A largely nonpolar patch edged with charges poses a double problem: a binder must fit the hydrocarbon surface while accommodating the polar groups around it. The site on this viral HNH homing endonuclease was of that kind, with aromatic and aliphatic side chains on strands and loops, bordered by arginines and exposed backbone. A 70-residue minibinder faced it with two helices. All structures and binding changes described here were computed, not measured in the laboratory.

Target sequence: MLEIWKPVVDEKAQSRYAISNLGRVFDLVKLCYLNGSDNGAGYKIVGLQRKDKSNVAMRYIHRLVALHFIDNPDKLPQVGHKDHNRENNKKENLYWTTPKQNTADGIRDGKINAKKRPNTKKLSKSQICDIALLSTEGYGVNEIAQKLGFSRTTISSVFNGRSNWELFSFALEEINSLK

Starting binder, the first baseline: MSKEEEKPFEKFLEELEKAIKRVSSSNLSKEKKKEILRILAVLVMNLYKFNPEKFEEIEKDIEEVRKKLQ

Predicted complex (target, then binder):
């Protein structure tokens, strides 16, 4: 597949980045790729320098690819992965979808597994991101607990800031900022 | 496309032209410089295809960098 490059168009980011249909991000000022980091749920994110020179604008690579390479006439808010590999951000693997459908596709295909809980309260970054994603889809504590196989108390503790709140708040802010 | 979107596009083109001129003097390996120049050439083809005078000027700049990397 031939790699195609386009300027990144972003309301807050400096006009210095390019995005490819293979999910690569290039910085024209530094003459280097942005490799991205894992947000704890397997999604690759990059930090783009802002026009106002404040902190970086965090962006999901899969959303950058979809915004630049995949038409969205129905203005759907989220981007899903066809092979359920959140690191595979090639254009052909991505599609525009809704929060409810994106989560339903993941659950239906076995990518969101409910596991028997050990006697520990600490959640993995992946689990926290799944909770945050379902919260942005409008599911309540009871529904999230049922879908992911956790107790209602465990989910409530995440929302109330007694467990993993800092990571959950970060994940929720990043999910909402990328819609 | 709005005027505000046109301004970021013009700013990107300025950064692209600066990047082409800076590739040869960067402290990167020759192989990385060649790879970067390929990316920049793809961007030039995409962005200047409807402005033949500017396209020709920038292609000349790219070719000069290519010769320095031989």
């Amino acid at each position: 597949m031939l790699e195609i490059w386009k300027p990144v168009v972003d309301e807050k980011a400096q006009s210095r980045y390019a995005i490819s249909n293979l999910g690569r991000v290039f910085d024209l000022v530094k003459l280097c790729y942005l490799n991205g980091s894992d947000n704890g749920a397997g999604y690759k994110i990059v930090g783009l320098q802002r026009k106002d020179k404040s902190n970086v604008a965090m962006r999901y690579i899969h959303r950058l690819v979809a915004l630049h390479f995949i038409d969205n006439p129905d203005k759907l808010p989220q981007v899903g992965h066809k092979d359920h590999n959140r690191e595979n951000n090639k254009k052909e693997n991505l599609y525009w979808t809704t929060p409810k459908q994106n989560t339903a596709d993941g659950i239906r295909d076995g990518k969101i597994n409910a596991k028997k809980r050990p006697n520990t309260k600490k959640l993995s970054k992946s689990q926290i991101c799944d909770i945050a994603l379902l919260s942005t889809e409008g599911y309540g504590v009871n529904e999230i607990a049922q879908k992911l196989g956790f107790s209602r108390t465990t989910i409530s503790s995440v929302f109330n800031g007694r467990s993993n709140w800092e990571l959950f708040s970060f994940a929720l802010e990043e999910i909402n900022s990328l819609k | 496309m709005s005027k505000e979107e046109e301004k970021p596009f013009e700013k990107f083109l300025e950064e692209l032209e600066k990047a082409i001129k800076r590739v040869s003097s960067s402290n990167l390996s020759k192989e990385k410089k060649k790879e970067i120049l390929r990316i920049l050439a793809v961007l030039v083809m995409n962005l200047y295809k409807f402005n033949p005078e500017k396209f020709e000027e920038i292609e000349k700049d790219i070719e000069e960098v290519r010769k320095k990397l031989q």

## Round 1: Leu43

L43S replaced a second-helix leucine that rested on the target's Trp5, Lys6 and Ala18. Versus the baseline, it was predicted to bind about equally well and was not retained. Serine only grazed those residues, but binder Leu40 and Val42 gained contacts with target Leu28 and Ile4, perhaps compensating.

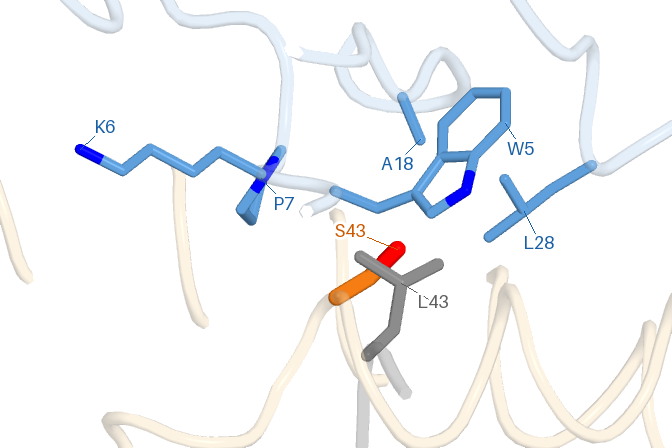
L43S beside target Trp5, Lys6 and Ala18, with the old side chain gray, the new one orange and target residues blue. Each close-up shows one of several predicted models, with close polar atoms joined by dashes; a bond that most other predictions lack is treated as absent in the text.

## Round 2: Phe12

F12H altered a first-helix ring that lay against target Pro7, Ser15, Arg16 and Leu28. With it in place, predicted binding fell sharply. Histidine hydrogen-bonded to the backbone of target Val8 but lost Arg16 and Leu28. A smaller, more polar ring probably covered this surface poorly, and the baseline stood.

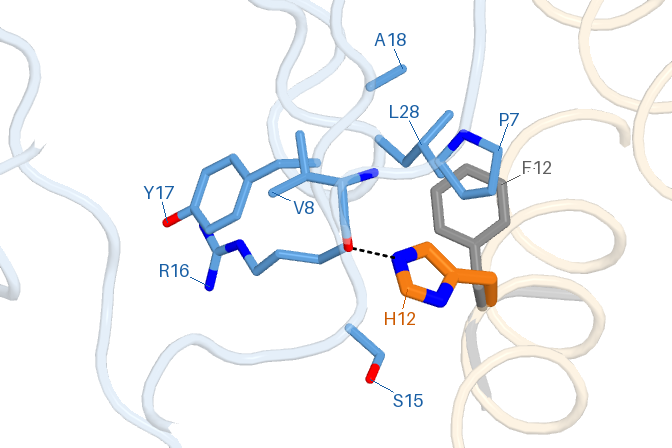
F12H among target Pro7, Val8, Ser15, Arg16 and Leu28.

## Round 3: Glu35

E35L removed a second-helix carboxylate that formed a salt bridge with target Arg24 and a hydrogen bond with Tyr33. The model classed it as strongly affinity-reducing, and it was dropped. Leucine made no lasting target contact, presumably because hydrocarbon could replace neither polar interaction.

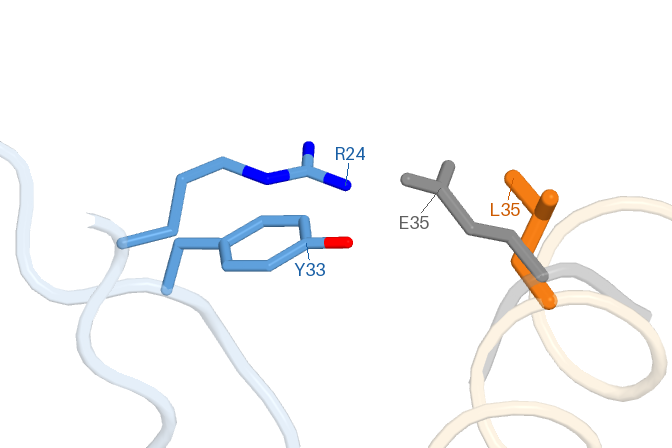
E35L near target Arg24 and Tyr33.

## Round 4: Phe12 and Arg22

F12W+R22K enlarged the ring at position 12 and replaced a first-helix arginine that hydrogen-bonded to the backbone of target Leu28 and Val29. Predicted affinity was lower than the baseline's, so neither was kept. Tryptophan lost the contact with Arg16, while lysine kept only the Val29 bond and leaned on target Leu31. Either replacement could have been responsible.

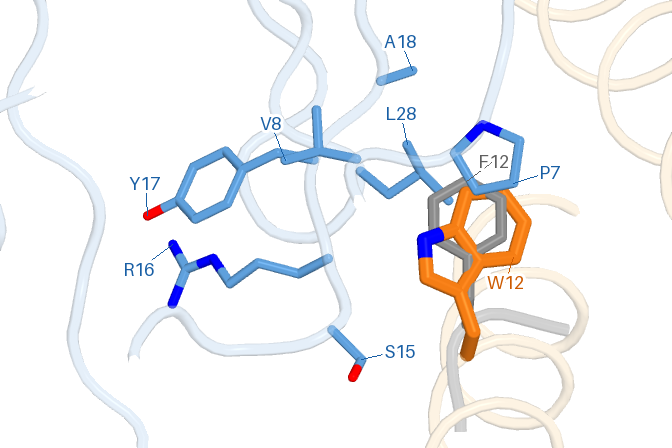
F12W among target Pro7, Ser15, Arg16 and Leu28.

## Round 5: The binder's Leu28

L28W changed a binder loop residue that just brushed target Leu31. The binder ended up with weaker predicted binding, and leucine stayed. Tryptophan settled against Leu31, but the pose shifted: binder Met45 reached target Leu133 and Phe168, while Glu35 lost target Tyr33 and Ile36 lost target Phe26. The bulky indole apparently gained its contact at the expense of established ones.

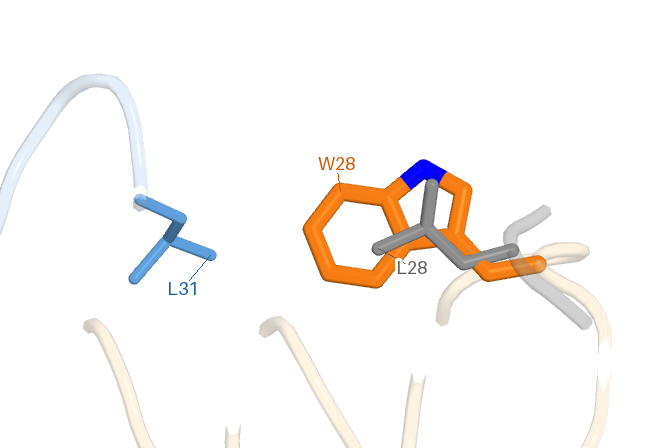
Binder L28W beside target Leu31, shown in an overlay.

## Round 6: Arg22 and Glu35

R22N+E35R shortened the residue that bonded to the target's loop backbone and reversed the charge paired with target Arg24. Versus the baseline, the pair was predicted to bind far worse and was discarded. No reliable binding arrangement emerged. Repulsion between Arg35 and target Arg24 was plausible, although this round alone could not separate the replacements.

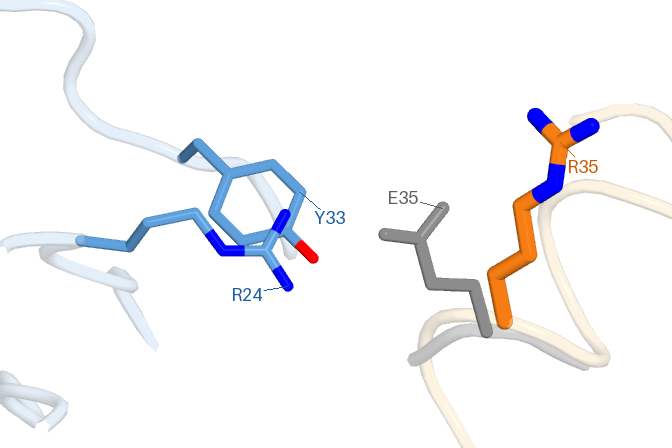
E35R near target Arg24 and Tyr33, shown in an overlay.

## Round 7: Arg22

R22N was next tested alone, again replacing the arginine bonded to target Leu28 and Val29. With it in place, predicted binding stayed level, and the baseline was unchanged. Asparagine lost both backbone bonds and merely skimmed target Leu31. Those bonds therefore seemed dispensable, which pointed to E35R as the main liability in round 6.

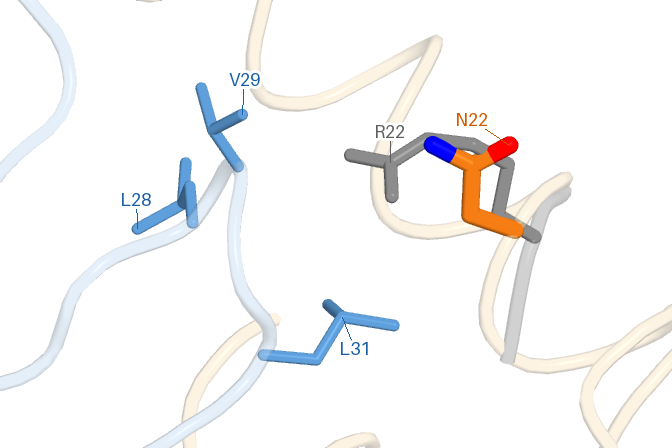
R22N beside target Leu28, Val29 and Leu31.

## Round 8: Leu40 and Leu47

L40F+L47M changed two second-helix leucines, the first scarcely reaching target Leu28 and the second resting on target Pro7. The pair was classed as affinity-enhancing in the model and became the baseline. Phe40 packed against Leu28, and Met47 kept the Pro7 contact. On the first helix, Phe9 gained target Pro7 and Val9, Glu15 gained target Arg16, and Pro8 lost its backbone hydrogen bond to target Ser15. The larger ring may have filled spare room, but the gain belonged to the pair.

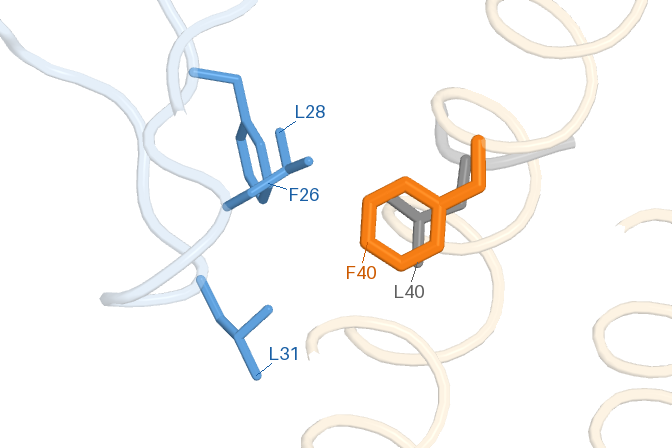
L40F beside target Phe26, Leu28 and Leu31.

## Round 9: Phe12 and Glu15

F12Q+E15S replaced the ring lying near target Pro7 and Leu28, along with a glutamate touching target Arg16 and Val29. Predicted affinity was far below the baseline's, and the variant was set aside. The model could not place the binder with confidence. Polarity at position 12 was a likely cause, echoing F12H, though the serine might have contributed.

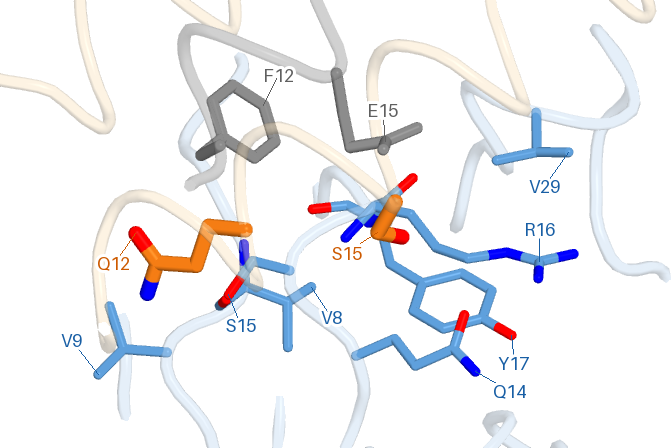
F12Q+E15S near target Ser15, Arg16 and Val29, shown in an overlay.

## Round 10: Ala19 and Phe40

A19M+F40I changed two residues, one on each helix, that both contacted target Leu28. The binder ended up with much weaker predicted binding, and neither replacement was kept. No dependable pose remained. Methionine may have crowded Leu28, isoleucine may have covered it less well, or both.

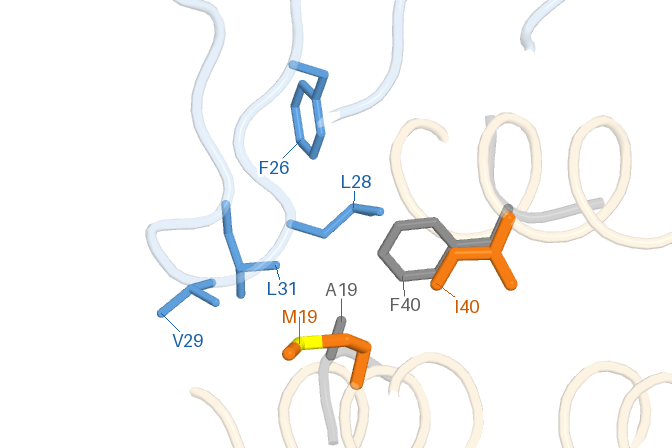
A19M+F40I around target Phe26, Leu28, Val29 and Leu31.

## Round 11: Pro8

P8I replaced a first-helix proline that by then had no consistent target contact. Versus the baseline, it was predicted to bind better and was carried forward. Isoleucine packed against target Val9, although binder Glu15 drew away from target Arg16. The branched side chain probably extended the nonpolar interface, and removing proline may also have steadied the helix.

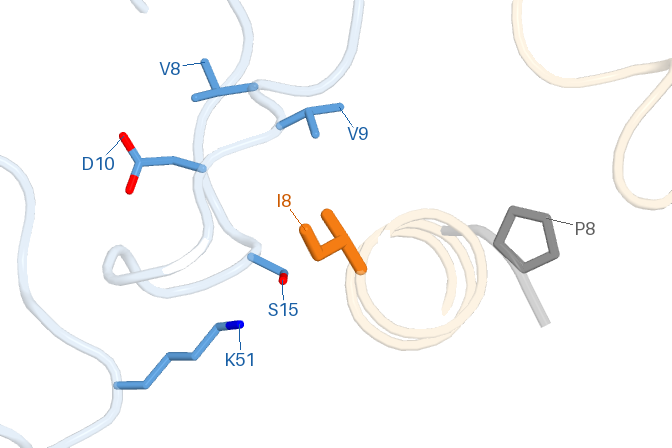
P8I near target Val8, Val9 and Asp10, shown in an overlay.

## Round 12: Ile39

I39V trimmed a second-helix residue that touched target Trp5, Phe26 and Tyr33. With it in place, predicted binding held about level, and isoleucine stayed. Valine kept only Trp5, suggesting that reaching all three rings was not essential.

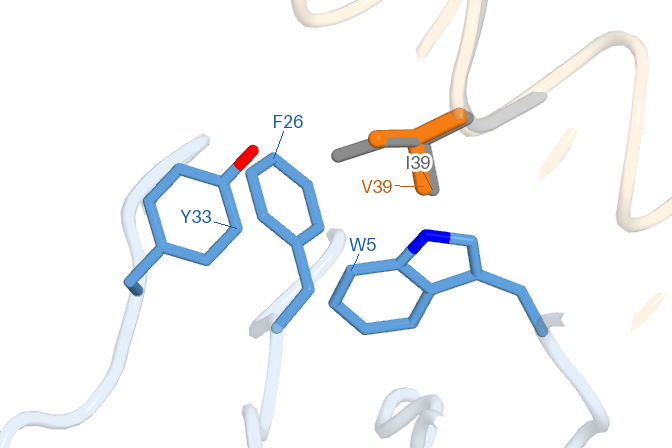
I39V facing target Trp5, Phe26 and Tyr33.

## Round 13: Phe12 and Met47

F12M+M47L replaced the ring spanning target Pro7, Ser15, Arg16 and Leu28, and restored leucine at the position resting on Pro7. The model classed the pair as affinity-neutral, leaving the baseline intact. Met12 contacted target Pro7, Arg16 and Tyr17, while Leu47 kept Pro7. Unless the two effects cancelled, position 12 seemed to need a well-fitting nonpolar group more than an aromatic one.

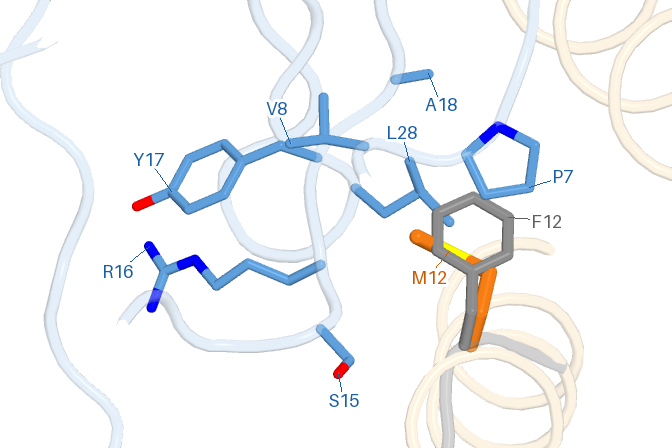
F12M among target Pro7, Arg16, Tyr17 and Leu28.

## Round 14: Ala19

A19Y put a phenolic side chain where a methyl group had met target Leu28. Predicted affinity was much lower than the baseline's, and alanine stayed. No credible pose was found. The helix probably approached too closely here to admit a large side chain, a reading also consistent with round 10.

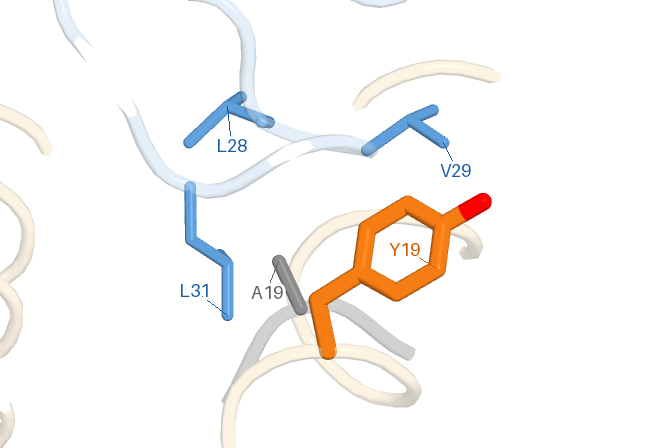
A19Y beside target Leu28, Val29 and Leu31.

## Round 15: Glu15 and Leu43

E15S+L43I changed a glutamate now only skirting the target around Ser15 and Arg16, and a leucine lying on target Trp5, Lys6, Pro7 and Ala18. The binder was expected to bind about as well as before, so the baseline stood. Binder Ser15 hydrogen-bonded to the backbone of target Ser15, and Ile43 kept every contact but Lys6. This apparent tolerance of serine made F12Q the likelier cause of the loss in round 9.

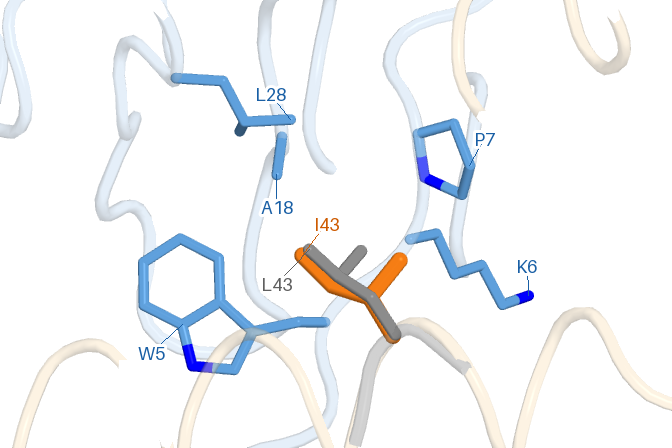
L43I beside target Trp5, Lys6, Pro7 and Ala18.

## What the target favored

The best design was the round 11 baseline, carrying P8I+L40F+L47M. It had a confidently modelled interface and was predicted to bind better than the starting binder.

Final sequence: MSKEEEKIFEKFLEELEKAIKRVSSSNLSKEKKKEILRIFAVLVMNMYKFNPEKFEEIEKDIEEVRKKLQ

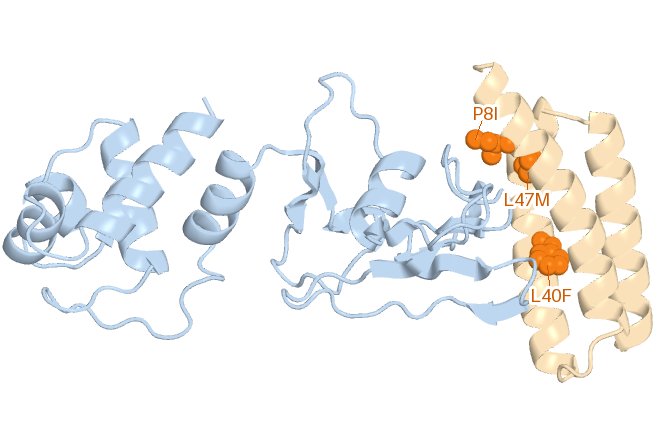
The final complex, with the target pale blue, the binder pale orange and side chains differing from the start as orange spheres.

The predictions favored close nonpolar packing from both helices. Binder Phe12, Leu16, Ala19 and Phe40 surrounded target Leu28; Phe9, Phe12, Leu43 and Met47 covered target Pro7; and Ile8 extended the contact to target Val9. Position 12 suited phenylalanine or, apparently, methionine, and position 19 favored small alanine. Phe40 and Met47 were supported only as a pair.

The polar position that evidently mattered most was Glu35. It still hydrogen-bonded to target Tyr33 in the final model, although its initial salt bridge to Arg24 was no longer evident. Binder positions 15, 22, 39 and 43 accepted smaller side chains with little predicted change.

The predictions argued against polar residues at binder position 12, bulk at 19, tryptophan at loop position 28, and a hydrophobic or positive residue in place of Glu35.